Designing a minibinder against the RNA polymerase subunit Rpo6

An arginine sits midway along a target helix, offering a binder both a charged tip and a long, greasy stem. It belongs to Rpo6, a DNA-directed RNA polymerase subunit from Thermoprotei, and the binder facing it is a 90-residue minibinder. The structures and binding changes described here are a computer model's predictions, not measurements.

Target sequence: MSRISYASLRKITRYELARILAVRALQLSLGAPPLINIDEVKKKDSYHIALEEVRRKILPIVIKRRLPNGEEYIFSLRDLDIDLSGLDHG

Starting binder sequence: MELSPDVQKVPDYLVENGGKLESDEDVDEVFKSLEKLIPSMSEEEKEEAMYHIFIILVKNADKNNPYFKKLLTRLLKNDDFYFFSFYIRV

Predicted starting complex, target first:
Amino acid sequence: MSRISYASLRKITRYELARILAVRALQLSLGAPPLINIDEVKKKDSYHIALEEVRRKILPIVIKRRLPNGEEYIFSLRDLDIDLSGLDHG
Amino acid sequence: MELSPDVQKVPDYLVENGGKLESDEDVDEVFKSLEKLIPSMSEEEKEEAMYHIFIILVKNADKNNPYFKKLLTRLLKNDDFYFFSFYIRV
């Protein structure tokens, strides 16, 4: 039980991931500078740049989760397991 | 990831209609149509639908069509589609 609890708290949800990618890709499309060397990305559109920034966990972002019981937890990307399978193909 | 037939209607609608975004009225119509499709879904289905919607829009963020960005921005600000509250700081 407790091991499952810890794992569920430390994994990014698909919804959280998609929203982070959406915010960041929008910022990039509006002219925000990339935080990576874009020569290291195969496809240099805003989506694939954002995806690589998330994969490297270099975005200075926090996620605040408010659980149904009223508790709040704050995570950085470095605190979370991130599964990008299915998103890397472009 | 496979979607139930009802959930699949949402990304299908966006793919079918997203290429016609030429005015603020078109953005309003897409948003209103999504609002009609989503409320009948379970919370899990809503999360999957929103995941796919964000990924579709994000992959189109660089297109030289400002109305994709407007739709994406509007969806990111709309709390009616979310059941978790979270904050992203960049």

That arginine is the target's Arg19. The binder's third and fourth helices lie against the helix that carries it, while the binder's C-terminal strand runs beside the target's strand from Ile61 to Lys64. Each design is built on, and compared with, the best so far, called the template. Edited residues are always the binder's.

What happens with Leu76 to Phe, in the fourth helix, together with Ile88 to Asp, in the strand? Predicted affinity is lower. Phe76 still meets the target's Arg19, Ala22 and Val23, but loses leucine's backbone hydrogen bond to Arg19. Asp88 gives up isoleucine's hold on the target's Arg19, Ile20, Val23 and Ile61. A carboxylate probably suits that greasy patch poorly, though either edit could be responsible.

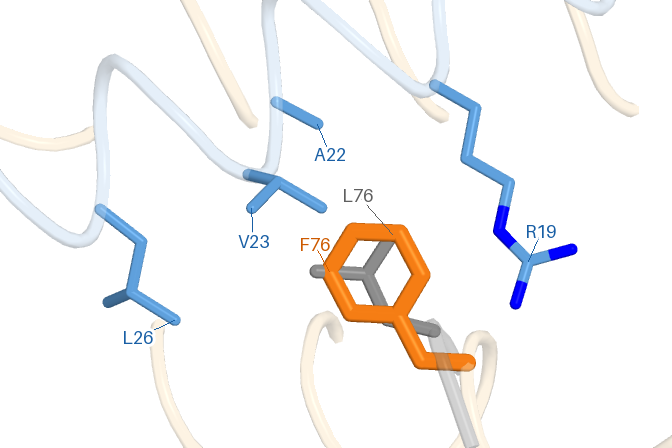
Leu76 to Phe near the target's Arg19, Ala22, Val23 and Leu26, with the old side chain gray, the new one orange and target residues blue. Only one of the repeated predictions is pictured each time, with dashes for its possible hydrogen bonds; the text counts only contacts that most of the models share.

How does the strand take Ser85 to Asp with Tyr87 to Asn? Predicted affinity is about the same. Position 85 only grazes the target's Lys64, Arg65 and Arg66 either way, so the new charge finds no firm partner. Asn87 loosens tyrosine's contact with Lys64, apparently at little cost.

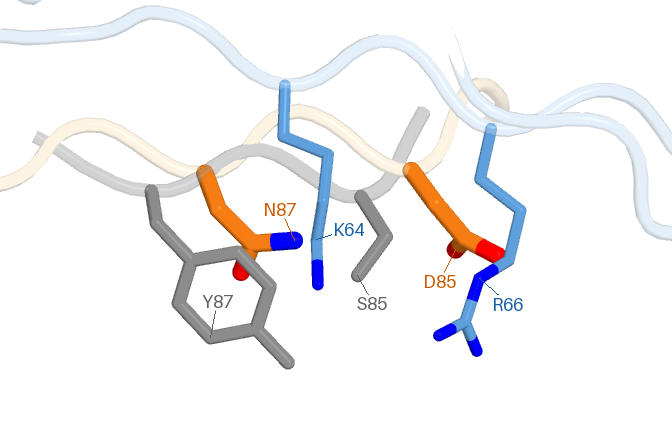
Ser85 to Asp and Tyr87 to Asn, with the target's Lys64 and Arg66.

Does Thr73 to Ser, in the fourth helix, matter? The prediction hardly moves. Both side chains merely brush the target's Leu26, so the missing methyl group probably contributes little.

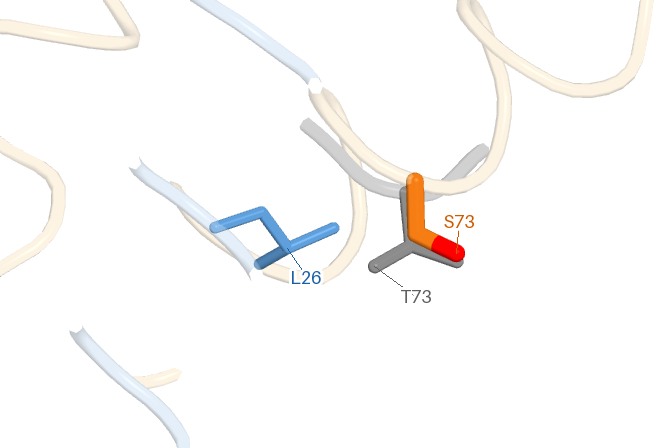
Thr73 to Ser beside the target's Leu26.

What about two loop edits, Tyr82 to His and Val90 to Ala? There is no clear predicted gain or loss. Tyr82 lies against the target's Tyr15 and Arg19, and Val90 against its Gln27 and Ile61, while neither replacement keeps a lasting contact. Some modelled contacts, it seems, are dispensable.

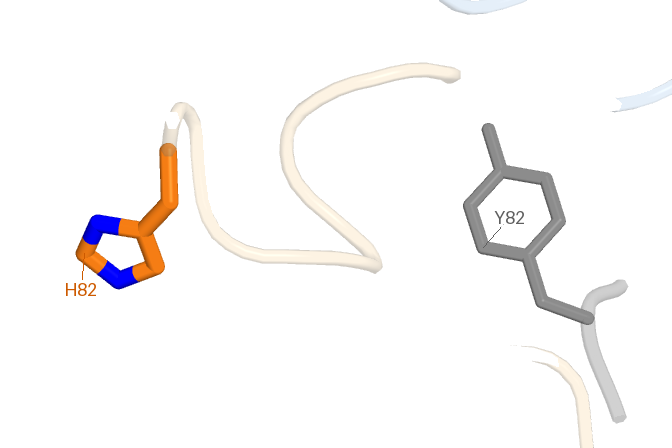
Tyr82 to His, with the old binder overlaid on the new pose and no target residue near enough to draw.

What does Val90 to Gln do at the end of the chain? Predicted affinity holds level. Glutamine keeps the contact with the target's Ile61 and drops the one with Gln27, so a polar residue appears acceptable here.

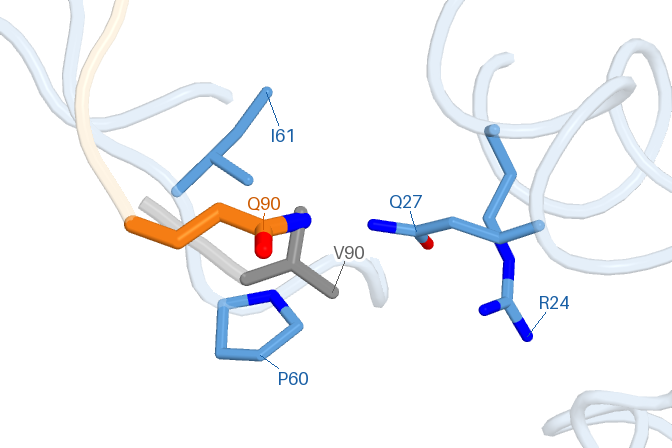
Val90 to Gln, with the target's Arg24, Gln27, Pro60 and Ile61.

And Lys59 to Asp, in the third helix? This brings a predicted loss. Lysine rests against the target's Tyr47, whereas aspartate makes no stable contact. The likely explanation is that lysine's long carbon chain can cover an aromatic ring and a short acid cannot, though the reversed charge may also matter.

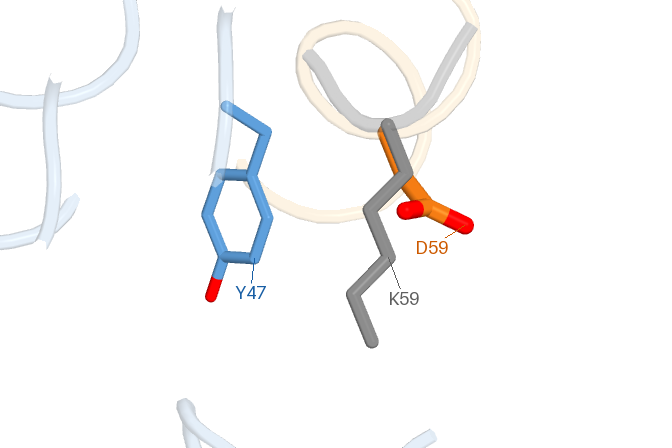
Lys59 to Asp near the target's Tyr47.

How does Val90 to Ala fare alone? Predicted affinity is essentially unchanged. The contacts with the target's Gln27 and Ile61 disappear, while the binder's Asp79 gains a salt bridge to Arg19 and its Tyr87 reaches Val62. Valine, glutamine and alanine all serve about equally here.

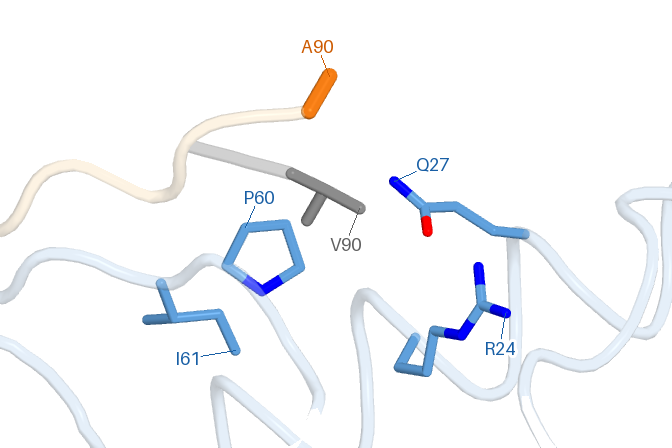
Val90 to Ala, with the target's Arg24, Gln27, Pro60 and Ile61.

What follows from Met50 to Arg with Tyr51 to Phe, both in the third helix? Predicted affinity comes out lower. Arg50 still touches the target's Tyr15, and Phe51 keeps Arg14 and Ala18 while adding Leu87, so these contacts do not explain the result. A new positive charge near an arginine-rich helix may be unfavorable, but neither edit is tested alone.

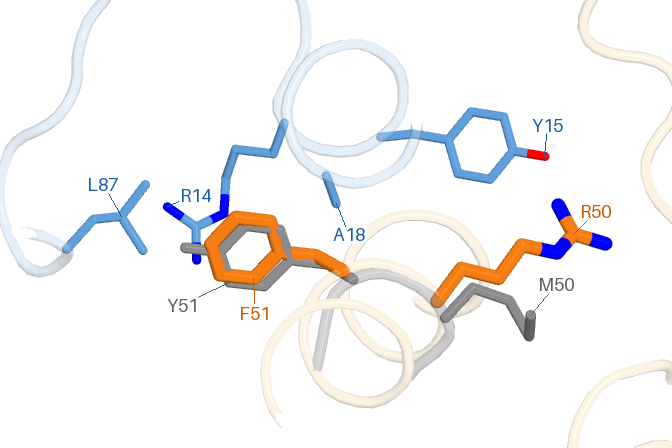
Tyr51 to Phe and Met50 to Arg, with the target's Arg14, Tyr15, Ala18 and Leu87.

Does Met1 to Asp, at the N-terminus, make a difference? Predicted affinity stays much as it is. Neither residue settles against the target. The salt bridge from the binder's Asp79 to Arg19 appears here too, again without a predicted gain.

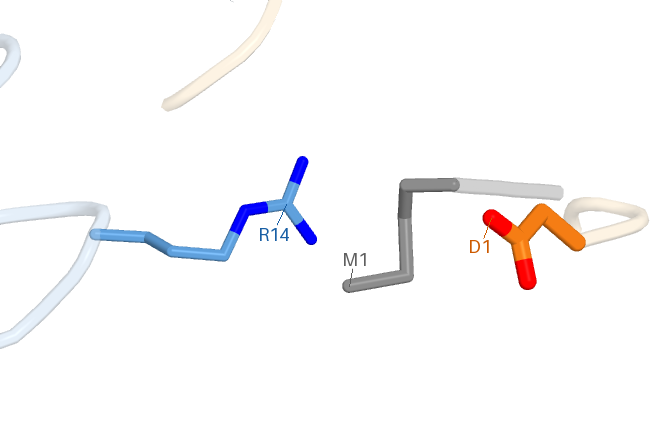
Met1 to Asp, with the target's Arg14.

What comes of Tyr51 to Glu? The design matches the template in predicted affinity. Glutamate keeps tyrosine's contacts with the target's Arg14 and Ala18 and adds a salt bridge to Arg14. The charge pairing may simply offset the loss of the ring's surface.

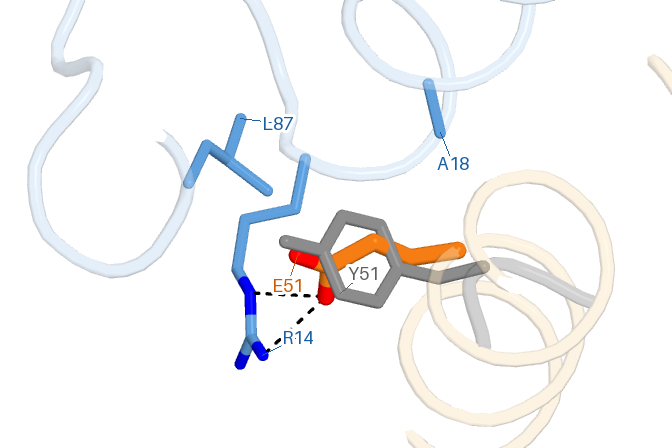
Tyr51 to Glu, with the target's Arg14, Ala18 and Leu87.

What of Glu48 to Leu, in the third helix, with Asp62 to Glu, in the following loop? The result is a predicted loss. Leu48 touches the target's Arg14 but cannot form glutamate's salt bridge. Glu62 preserves the hydrogen bonds to the target's Ser46 and also reaches Asp45, bringing like charges together. The binder's Ile55 and Val58 slip off Ala18 and Ala25 as well. Either the missing bridge or the longer acid could be to blame.

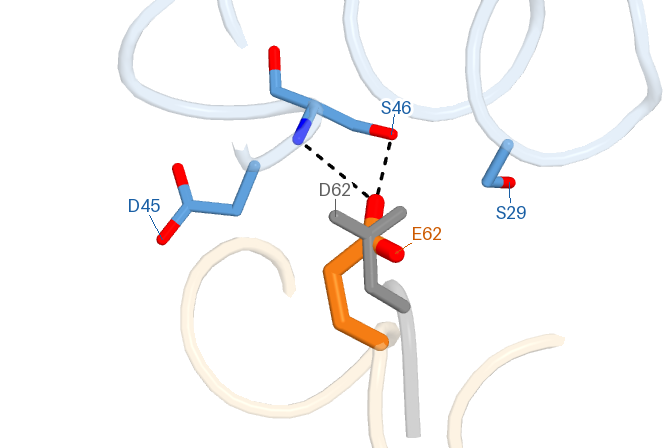
Asp62 to Glu, with the target's Ser29, Asp45 and Ser46.

Where does Tyr51 to Trp with Arg89 to His, in the strand, lead? Predicted affinity is comparable to the template's. The larger ring adds the target's Leu17 and Leu87 to Arg14 and Ala18, but the binder's Ile55 loses Ala18. His89 lacks arginine's backbone hydrogen bond to the target's Ile61. These changes may cancel out.

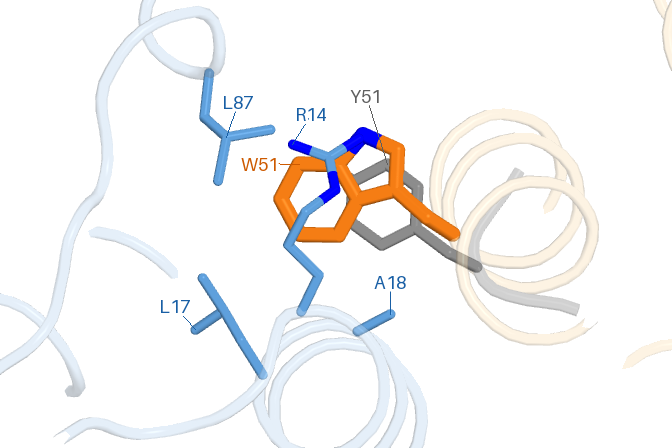
Tyr51 to Trp, with the target's Arg14, Leu17, Ala18 and Leu87.

What does Ala61 to Val, in the loop after the third helix, change? Predicted affinity is higher, and this design becomes the template. Alanine only skims the target's Ala25 and Ser29, while valine settles against Leu26 and Ser29. Its branched, nonpolar side chain probably fills space that alanine leaves open.

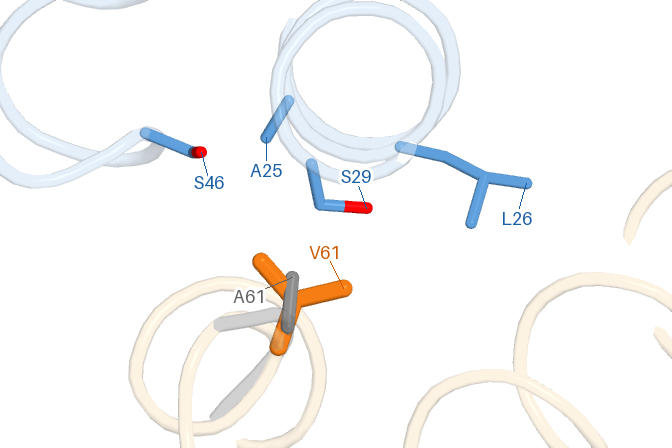
Ala61 to Val, with the target's Ala25, Leu26, Ser29 and Ser46.

With Val61 in place, what do Glu48 to Asp and Val58 to Ala do in the third helix? They leave predicted affinity about level, and neither is kept. Asp48 retains the salt bridge to the target's Arg14, so a shorter acid seems adequate. Ala58 keeps the target's Ala22 and Tyr47 but loses Ala25, and the binder's Leu72 replaces Leu76 against Ala22.

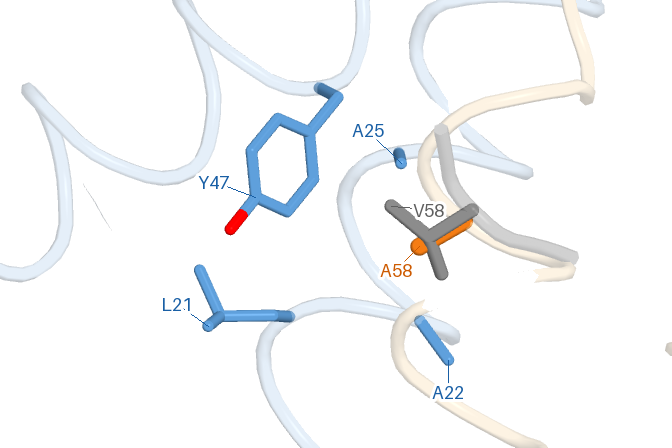
Val58 to Ala, with the target's Leu21, Ala22, Ala25 and Tyr47.

How about Phe83 to Glu, in a loop, with Arg89 to Pro? No appreciable predicted change follows. Position 83 stays clear of the target either way. Arg89 is only loosely engaged in this template, so proline, which cannot donate a backbone hydrogen bond, probably has little to disrupt. It rests on the target's Val62.

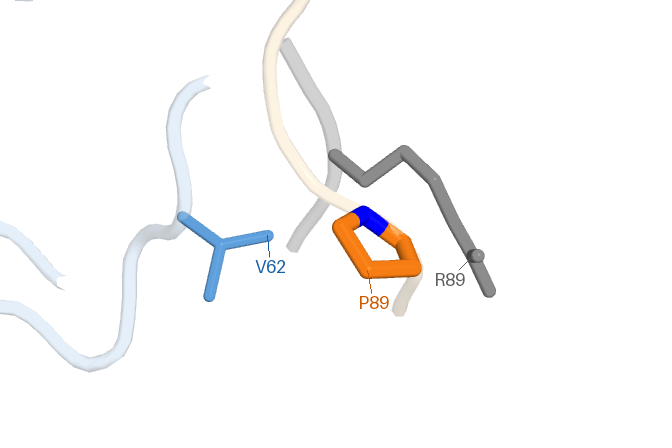
Arg89 to Pro beside the target's Val62.

What happens when Val58 to Ala is paired with Tyr82 to Ala? There is a predicted gain, and both edits enter the template. Ala58 again keeps the target's Ala22 and Tyr47, while position 82 makes only glancing contact before and after. Elsewhere, the binder's Glu47 gains a salt bridge to the target's Arg3, and its Phe83 a backbone hydrogen bond to Tyr15. Smaller side chains may let the binder settle differently. Ala58 gives no predicted gain alongside Asp48, which hints at a role for Ala82, but neither edit is isolated.

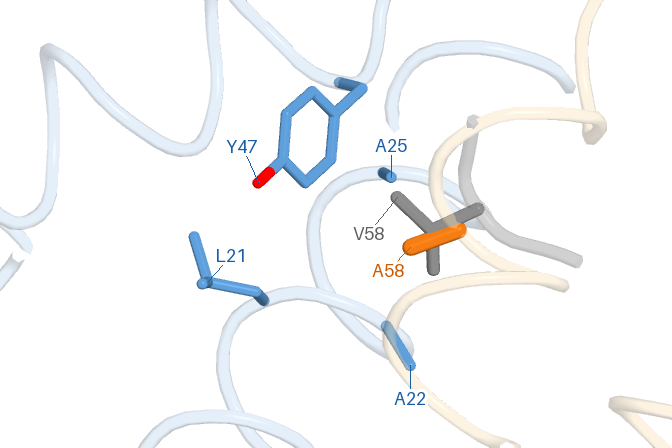
Val58 to Ala, with the target's Leu21, Ala22, Ala25 and Tyr47.

This last design is the best overall, carrying Val58 to Ala, Ala61 to Val and Tyr82 to Ala. Its predicted affinity is far higher than the starting binder's, and its interface is modelled with confidence.

Final binder sequence: MELSPDVQKVPDYLVENGGKLESDEDVDEVFKSLEKLIPSMSEEEKEEAMYHIFIILAKNVDKNNPYFKKLLTRLLKNDDFAFFSFYIRV

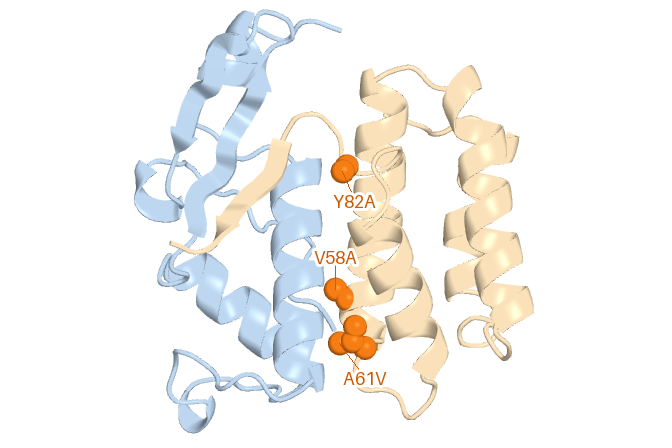
The final complex, with the target pale blue, the binder pale orange and side chains that differ from the start as orange spheres.

What, then, does this target want? The predictions favor a largely nonpolar face along its central helix. The binder's Met50, Phe54 and Ile55 cover the stretch from Tyr15 to Ala22, and its Leu72 and Leu76 cover Arg19, Ala22, Val23 and Leu26, although most of these are never varied alone. The clearest evidence favors valine over alanine at binder position 61, near the target's Ser29, and a long lysine over aspartate at 59, against Tyr47. Alanines at 58 and 82 are favored as a pair.

Around that face, the preferred model places binder acids at 47 and 48, opposite the target's Arg3 and Arg14, and keeps Asp62 hydrogen-bonded to Ser46. Binder position 51 accepts varied side chains, and positions 1, 73 and 90 appear forgiving. The binder's strand changes partners in the final model, so its individual contacts are less dependable guides. The predictions argue against Asp59 and against the pairs Phe76 with Asp88, Arg50 with Phe51, and Leu48 with Glu62.